# Fitting an antibody to a TRASH domain-containing protein

The starting design is an antibody Fv, a pair of heavy and light variable domains, for which modelling finds no dependable seat on the target, a TRASH domain-containing protein from Desulfuromonadales. All structures and binding effects described here are computed rather than measured.

Target sequence: MRFLQFLLLFWVFYALVKLLRGSTKRRSPKPEPEKTEAGEEMIQDPQCGTYVPRSLAVELVTDGRTYHFCSEKCRDAFRDSH

Starting design: VH: QVQLQHSGGGLEQPGGSLRISCAASGFTVSNSNMSWVRQAPGKGLQWVSTILASYGNTHYADSVRGRFTVSRDTSKNMVYLQMNSLRVEDTALYYCVKFTLHLDFWGQGTLVTVSS VL: DIQMTQSPATLSVSPGETVTLSCRASQSVQDFLAWYRHKAGQAPMILVSGATTRASGAPARFSGSGYGTEFTLTITSLQSEDFAVYYCLQHLGGRSTFGQGTKVEVK

Backbone model:
């Protein structure tokens, strides 16, 4: 249940940002960059598509590759379907 | 061996509805990302929709969002695409695809024609 | 959505030639990139998965390279069945996008 709440929170946050940009128009072409706490890039979970900060990502190392996930459930689903 | 068998294609009018189906064998549909891909006459391949292996999360191309619904029935090992509010531009050969990191399997396709 | 741009749109070549096809993504797709050959009247055939891995059953003359946003497919010594349309597909995160295709035709 908790990881589903994380996924929901990320999607709600993303949808909220898109909505605010569409309804609160300043006519500025330069949105403020999303600031991570450590200047950290957001990386996309290859299973569900959610963006997650690298420091919060769950990792899987397989076949000499490192994959990043929003949750252990996405990592496990990826591993089991591949 | 993996097989994907299509059914449910045909002719519809604009604004109509149609459900196309994909029967899978050789694997369980809920263990794979399953996708619908289409090709309109004289056009390239276009991804339409995916239902993910894990929790069955669904994704849609912008051109079909709100009109098409992908679903699956694990007990029958079927994947469905419900197509509502059909438009002429939805006319295409529709493929069901078992999509994994290293392997693809494509059905033979089913034709959907939308015309007056 | 991630846009995939293929180049060139059309390539006129002779059998036996070596060709390189390009695919560019509007944002990183990591290595979640596949290449397909599509001959008229047949289902698309996967040639490369994971950007660089030749698919099972794909002829050895096909090779892929790239990561992130820039990808190439190389076909050495073109055969008659290679005159077809080629697509790249990104499939990162459950959403997928095909490139518009590159047509390889006989000169």
């Amino acid at each position: 249940m908790r990881f589903l709440q994380f996924l929901l929170l990320f999607w709600v946050f993303y949808a909220l940002v898109k909505l605010l940009r569409g309804s609160t128009k300043r006519r500025s072409p330069k949105p403020e960059p999303e600031k991570t706490e450590a200047g950290e890039e957001m990386i996309q979970d290859p299973q569900c598509g959610t963006y997650v900060p690298r420091s919060l990502a769950v990792e899987l190392v397989t076949d000499g590759r490192t994959y990043h996930f929003c949750s252990e459930k996405c990592r496990d689903a990826f591993r089991d379907s591949h | 061996q993996v097989q994907l068998q299509h059914s449910g294609g045909g002719l519809e009018q604009p604004g109509g509805s149609l459900r196309i189906s994909c029967a899978a064998s050789g694997f369980t549909v809920s263990n794979s990302n399953m996708s619908w891909v289409r090709q309109a006459p004289g056009k390239g391949l276009q991804w339409v929709s995916t239902i993910l292996a894990s929790y069955g999360n669904t994704h849609y191309a912008d051109s079909v969002r709100g009109r098409f619904t992908v679903s699956r029935d694990t007990s029958k090992n079927m994947v469905y695409l419900q197509m509502n509010s059909l438009r002429v531009e939805d006319t295409a050969l529709y493929y069901c695809v078992k999509f994994t990191l290293h392997l693809d399997f494509w059905g033979q396709g089913t034709l959907v024609t939308v015309s007056s | 959505d991630i846009q995939m741009t293929q180049s060139p749109a059309t390539l006129s070549v002779s059998p036996g030639e070596t060709v390189t096809l390009s695919c560019r993504a509007s944002q990183s797709v990591q290595d979640f990139l596949a290449w397909y050959r599509h001959k008229a009247g047949q289902a698309p055939m996967i040639l490369v998965s994971g950007a660089t891995t030749r698919a099972s059953g794909a002829p050895a003359r096909f090779s892929g390279s790239g990561y992130g946003t820039e990808f190439t497919l190389t076909i050495t010594s073109l055969q008659s069945e290679d005159f077809a349309v080629y697509y790249c597909l990104q499939h990162l995160g459950g959403r997928s996008t095909f490139g518009q295709g590159t047509k390889v035709e006989v000169k």

Residues are numbered sequentially along each chain. Each mutant is built from, and compared with, the best design so far, called the reference.

## CDR-L3 and the neighbouring loops

What would you expect heavy Asn31Lys with light Leu92Ile to do to binding, if anything? The pair is predicted to strengthen it, and this mutant becomes the reference. The antibody now takes a defined position, with light Ile92 in CDR-L3 resting against target Gln44 and Pro46. Heavy Lys31 in CDR-H1 only grazes target Asp80 and Ser81.

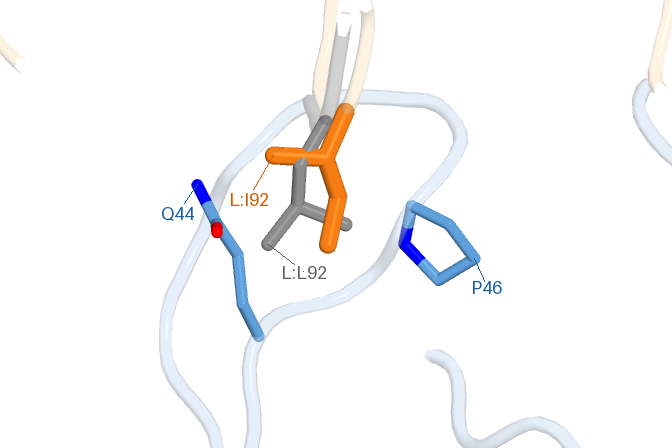
Light Leu92Ile beside target Gln44 and Pro46, with the old side chain gray, the new one orange and target residues blue. These views use one predicted model apiece and draw its polar contacts as dashes; the description keeps to bonds found in a majority of the models.

Would light Ile92Leu strengthen the antibody's grip? No, the predicted grip weakens, so isoleucine stays. The defined position disappears, showing that heavy Lys31 cannot sustain it alone. Isoleucine and leucine are the same size, but isoleucine branches nearer the backbone, a shape that may better suit target Gln44 and Pro46.

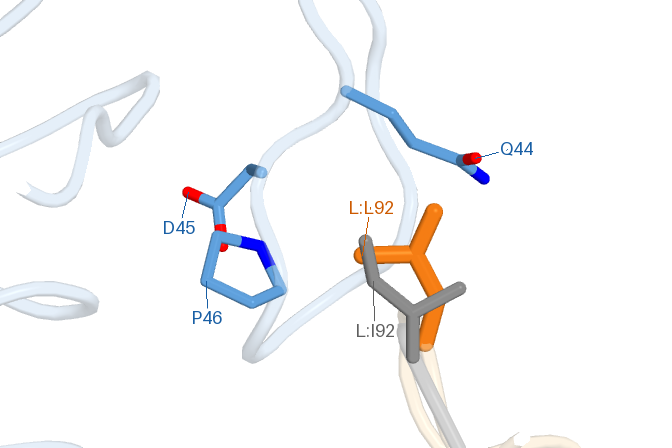
Light Ile92Leu beside target Gln44, Asp45 and Pro46.

What do heavy His102Arg, light Gly50Tyr and light Gly93Thr together do to affinity? They lower predicted affinity sharply and are discarded. In the reference, heavy His102 hydrogen-bonds to target Asp63, light Gly50 brushes target Arg65, and light Gly93 forms a backbone-to-backbone hydrogen bond with target Pro46. The mutant cannot be placed reliably. Every replacement adds bulk, so crowding is plausible, but none can be singled out.

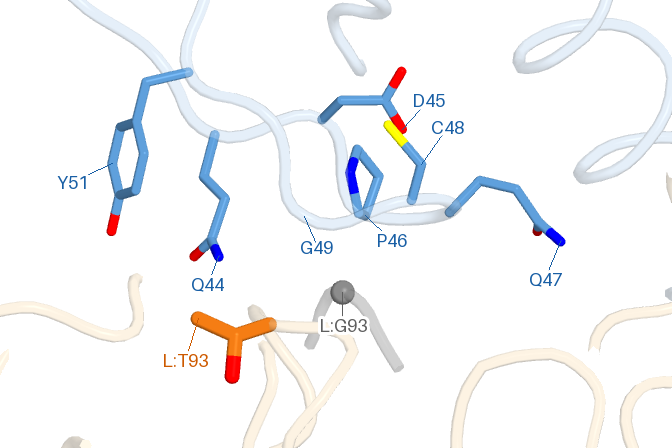
Light Gly93Thr, overlaid on the reference pose, near target Gln44, Pro46 and Gln47.

Is heavy His102Lys affinity-enhancing, affinity-reducing or neutral? It is predicted to be affinity-enhancing and is carried forward. At this CDR-H3 position, the hydrogen bond to target Asp63 becomes a salt bridge, while neighbouring heavy Leu101 gains packing against target Phe78. Lysine is more reliably positive than histidine, which probably makes it a better partner for the carboxylate.

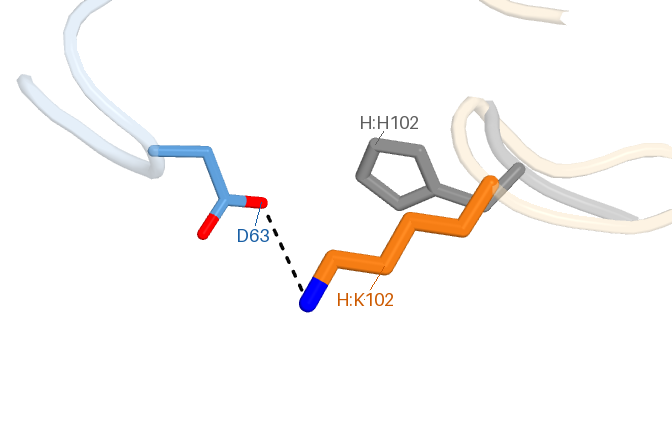
Heavy His102Lys beside target Asp63.

How would you expect binding to respond to light Ile92Trp with light Gly94Tyr? It is predicted to weaken greatly, and neither mutation is kept. Light Ile92 fits against target Gln44 and Pro46 in the reference, and light Gly94 skims target Gln47. With aromatic rings at both positions, no convincing arrangement emerges, perhaps because the loop lacks room for one or both.

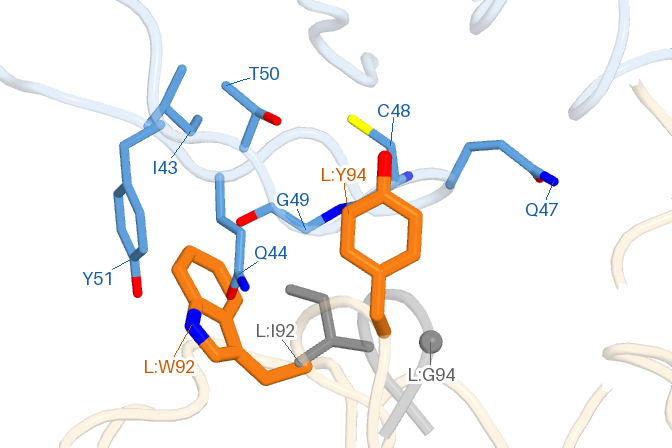
Light Ile92Trp and Gly94Tyr, overlaid on the reference pose, near target Gln44, Gln47 and Tyr51.

## CDR-H2 and the light-chain hydrogen bonds

Would heavy Ser54Gly tighten the hold on the target? Yes, modelled binding strengthens, and glycine joins the reference. The serine makes only glancing contact with target Ala77, and glycine has no lasting contact, so the contacts do not explain the gain. Glycine may let CDR-H2 turn more comfortably.

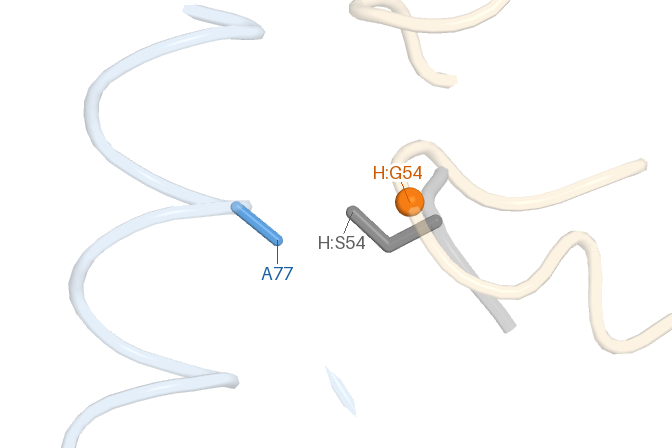
Heavy Ser54Gly near target Ala77.

What does heavy Leu52Thr do to affinity? It lowers the computed affinity, so leucine remains. Both side chains just reach target Gln47, leaving no obvious contact to blame. Possibly leucine's larger nonpolar surface helps support the loop.

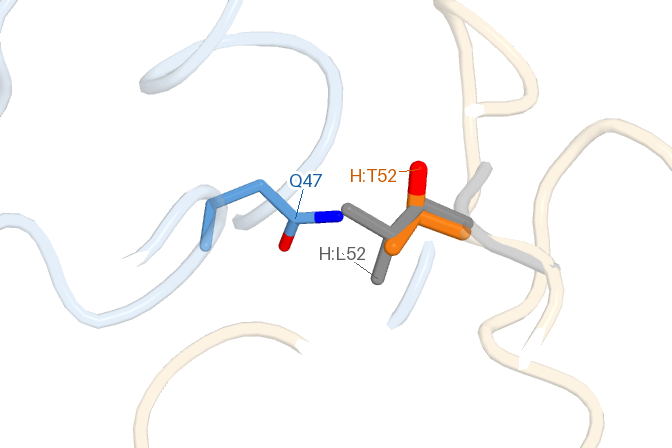
Heavy Leu52Thr near target Gln47, with the reference antibody overlaid on the mutant's pose.

Would you class light Thr53Asp with light Gly93Tyr as enhancing, reducing or neutral for affinity? The prediction is strongly reducing, and the reference stands. Light Thr53 normally hydrogen-bonds to target Arg65, and light Gly93 bonds to the backbone of target Pro46, but the mutant finds no settled position. Aspartate seems a reasonable partner for arginine, so suspicion falls on replacing the glycine, although neither mutation is tested alone.

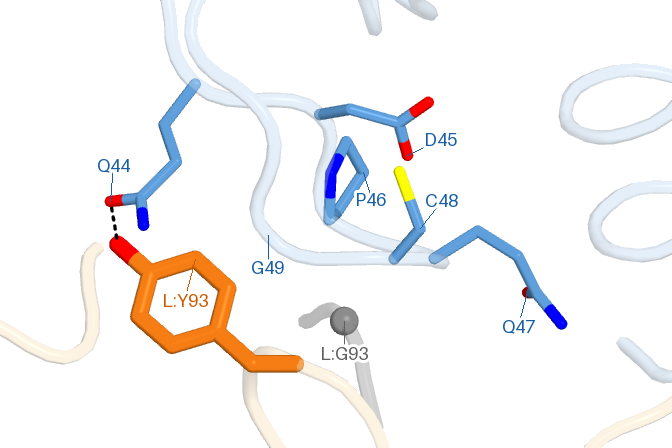
Light Gly93Tyr beside the target stretch from Gln44 to Gly49.

## The heavy loops, around target Gln47 and His82

What effect, if any, would you expect from heavy Tyr55Gly, Phe99Ile and Thr100Ser together? They are predicted to strengthen binding, and all are carried forward. Heavy Gly55 gives up the tyrosine's hydrogen bond and packing with target Lys73, and heavy Ile99, like the phenylalanine, only brushes target Ser81. Heavy Ser100, however, nestles against target His82, which threonine merely grazes.

Nearby, heavy Lys31 gains packing against target Asp80, and heavy Lys102 now lies against target His82 and hydrogen-bonds to its backbone. Smaller side chains may let the heavy chain settle closer to the target's C-terminal end, though the credit belongs to the group.

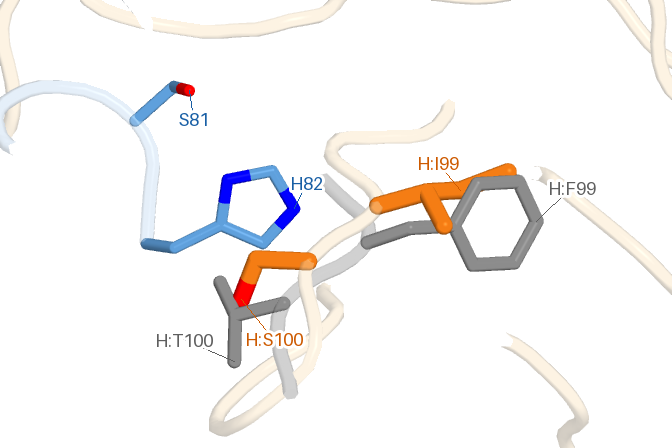
Heavy Thr100Ser and Phe99Ile beside target Ser81 and His82.

Would heavy Ile99Arg strengthen the grip? No, the predicted grip is far weaker, and isoleucine stays. Either residue scarcely meets target Ser81, and the differences lie elsewhere. Heavy Lys31 loses its packing with target Asp80 and its backbone hydrogen bond with target Ser81, while heavy Lys102 loses its bond to the backbone of target His82. Heavy Leu101 does gain a backbone hydrogen bond to that histidine. The long, charged arginine may shift the surrounding loops.

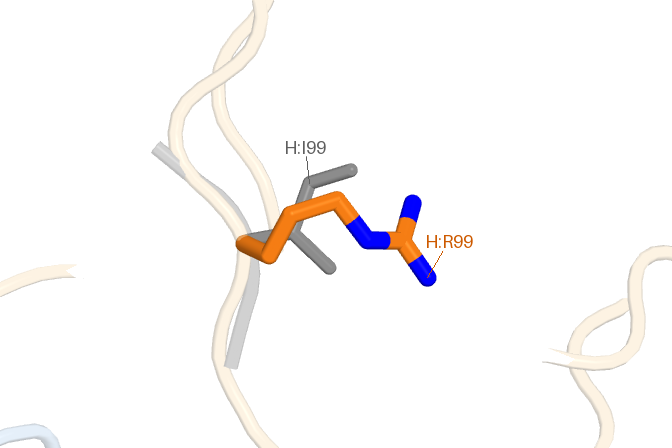
Heavy Ile99Arg, with no target residue near enough to be drawn.

What do heavy Ile99Leu and Leu101Tyr do to affinity? They lower it in the prediction and are set aside. Heavy Tyr101 keeps leucine's packing with target Tyr67, Phe78 and His82, and adds hydrogen bonds to target Tyr67 and, through its backbone, His82. Yet heavy Leu99 has no steady contact, and the same heavy Lys31 and Lys102 interactions vanish as in the previous mutant. New local bonds apparently need not repay losses elsewhere.

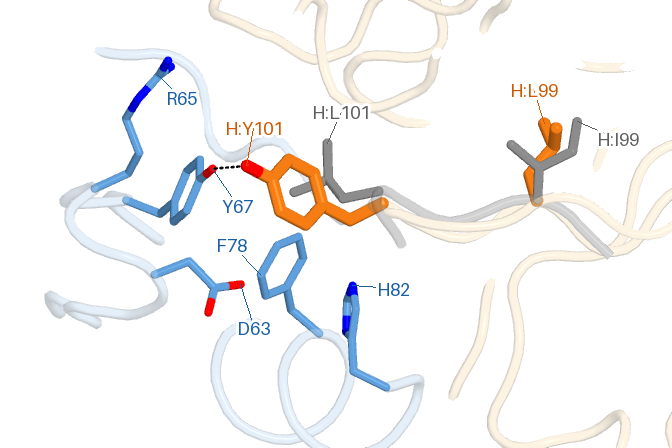
Heavy Leu101Tyr and Ile99Leu with target residues including Tyr67, Phe78 and His82.

Does heavy Leu52Tyr count as affinity-enhancing, reducing or neutral? It is computed to be strongly reducing and is dropped. Leucine lightly touches target Gln47 and Cys48, whereas the tyrosine mutant has no reliable placement. Since smaller threonine also fares worse, this position seems to prefer a medium-sized, nonpolar side chain.

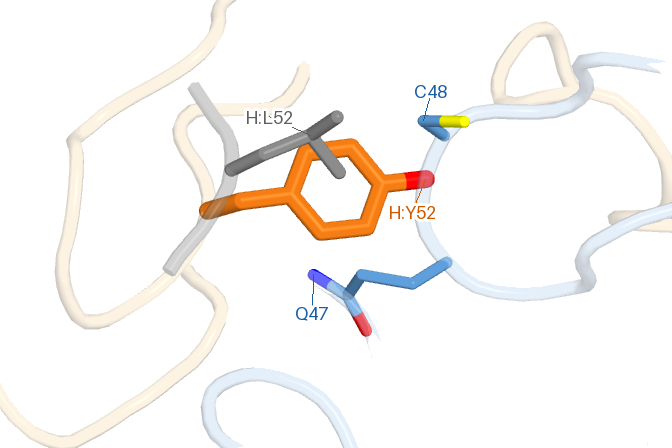
Heavy Leu52Tyr, overlaid on the reference pose, near target Gln47 and Cys48.

What would you expect of heavy Leu52Pro, heavy Ser100Val and light Gln30Asp together? Predicted binding is much weaker, so the reference is unchanged. The mutations alter the residue skimming target Gln47 and Cys48, the serine against target His82, and the glutamine hydrogen-bonded to the backbone of target Gln44. No clear binding arrangement survives. Proline's rigidity, valine's bulk or aspartate's inability to donate a side-chain hydrogen bond could each contribute.

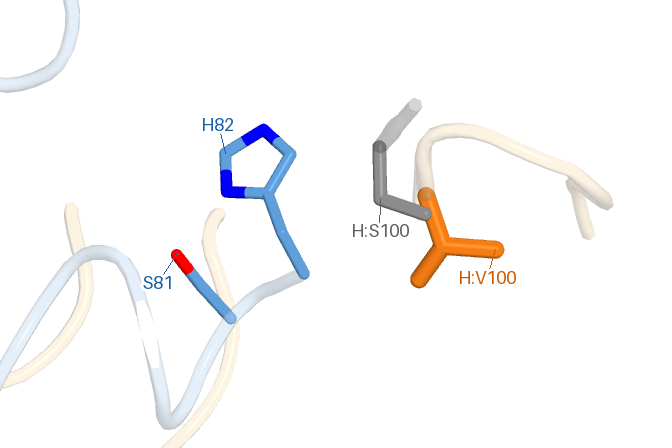
Heavy Ser100Val, overlaid on the reference pose, beside target Ser81 and His82.

Would heavy Lys98Arg, heavy Lys102Ser and light Gly94Asn improve the hold? No, the modelled hold weakens greatly, and none is retained. In the reference, heavy Lys98 has no persistent target contact and light Gly94 grazes target Gln47 and Cys48, while heavy Lys102 engages target Asp63 and His82. Serine cannot form the salt bridge, a plausible but unisolated reason why the mutant's position becomes uncertain.

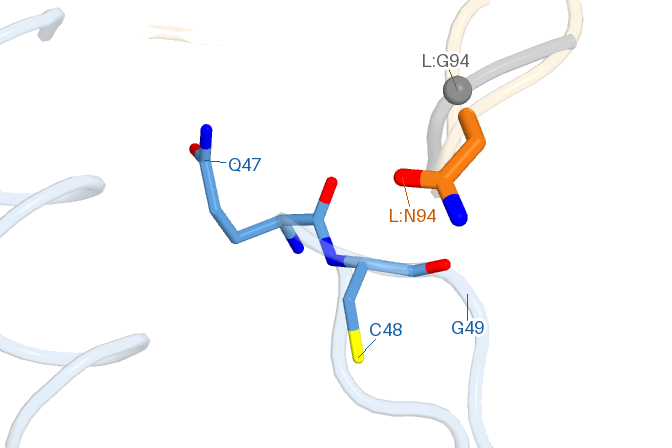
Light Gly94Asn, overlaid on the reference pose, near target Gln47, Cys48 and Gly49.

## CDR-L1 and CDR-H2, along the target's strands and helix

What does light Asp31Phe do to affinity? Nothing meaningful: predicted affinity holds steady, and aspartate is kept. Light Asp31 lies against target Arg65 and Tyr67, forming a salt bridge with the first and a hydrogen bond with the second. Phenylalanine retains only the packing with target Arg65. Contact between ring and arginine may offset the lost polar bonds.

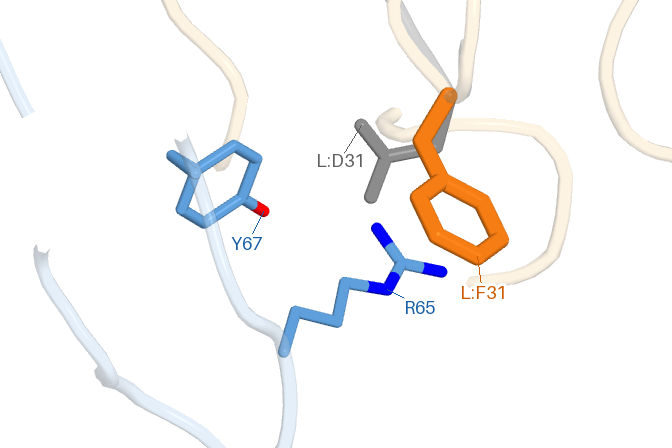
Light Asp31Phe beside target Arg65 and Tyr67.

How would you categorise heavy Ala53Ile: enhancing, reducing or neutral? It is predicted to reduce affinity, so alanine stays. Alanine only brushes target Gln47, Ala77 and Ser81, whereas isoleucine presses against target Ala77, Asp80 and Ser81. Meanwhile, heavy Lys31 loses its packing with target Asp80 and its bond with Ser81, and heavy Lys102 loses its bond to target His82. The extra bulk seems to displace more useful interactions.

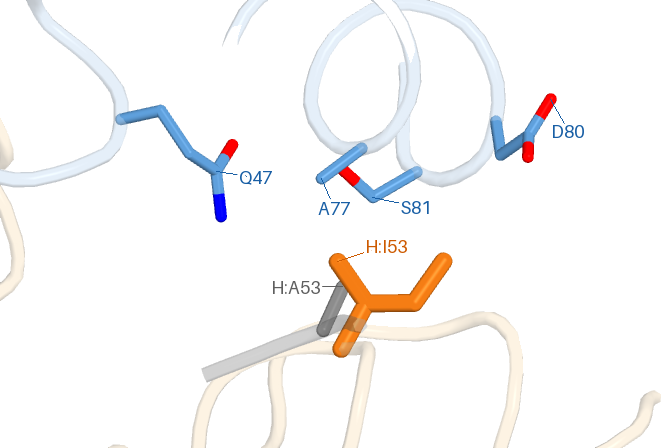
Heavy Ala53Ile among target Gln47, Ala77, Asp80 and Ser81.

What would you expect light Gln27Phe to do to binding, if anything? Predicted binding stays about the same, and the reference keeps glutamine. Its hydrogen bond to target Tyr51 is lost and phenylalanine finds no lasting contact, suggesting that this bond contributes little.

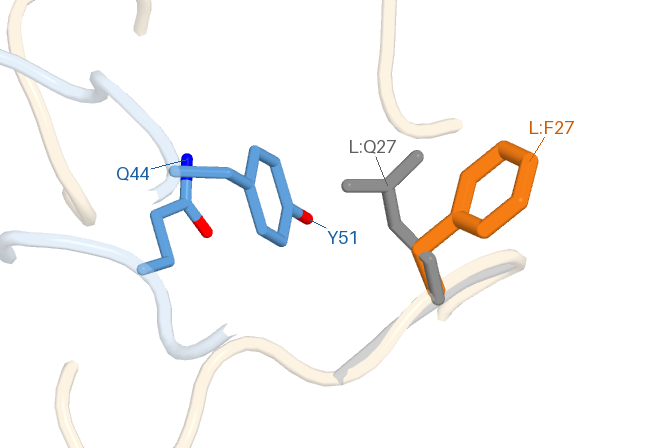
Light Gln27Phe near target Gln44 and Tyr51.

## The whole interface

The best design carries heavy Asn31Lys, Ser54Gly, Tyr55Gly, Phe99Ile, Thr100Ser and His102Lys, together with light Leu92Ile. It is predicted to bind far better than the start, with moderate confidence in the modelled interface.

Final design: VH: QVQLQHSGGGLEQPGGSLRISCAASGFTVSKSNMSWVRQAPGKGLQWVSTILAGGGNTHYADSVRGRFTVSRDTSKNMVYLQMNSLRVEDTALYYCVKISLKLDFWGQGTLVTVSS VL: DIQMTQSPATLSVSPGETVTLSCRASQSVQDFLAWYRHKAGQAPMILVSGATTRASGAPARFSGSGYGTEFTLTITSLQSEDFAVYYCLQHIGGRSTFGQGTKVEVK

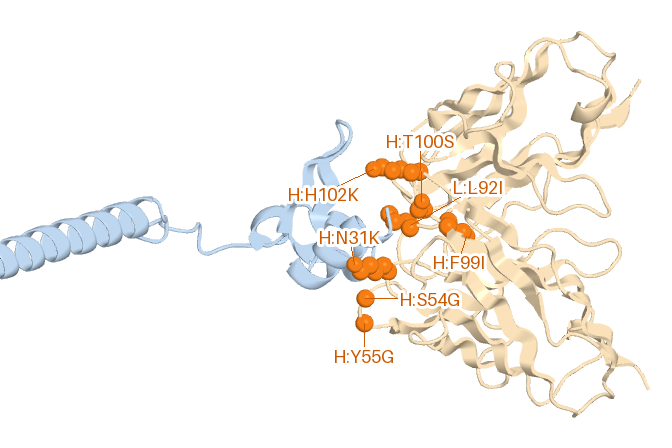
The final complex, with the target pale blue, the antibody pale orange and side chains that differ from the start as orange spheres.

On the light chain, the predictions favor branched, nonpolar Ile92 against target Gln44 and Pro46, beside Gly93 bonding to the target backbone. Aromatic light Phe32 and aliphatic heavy Leu101 share the patch at target Tyr67 and Phe78. Light Gln30 and heavy Asn33 add hydrogen bonds to target Gln44 and Gln47 respectively, while light Asp31 and the light chain's own Tyr67 meet target Arg65. Light positions 27 and 31 each tolerate phenylalanine without benefit.

On the heavy chain, the predictions favor positive Lys102 opposite target Asp63, small Ser100 against target His82, and Lys31 along target Asp80 and Ser81. Around these, they prefer nonpolar Leu52 and Ile99 and small residues at positions 53 to 55.

They argue against arginine at heavy 99, threonine or tyrosine at heavy 52 and, less certainly because those mutations always come with others, replacing light Gly93 or Gly94. They also disfavor added bulk that gains local contacts at the cost of those made by heavy Lys31 and Lys102.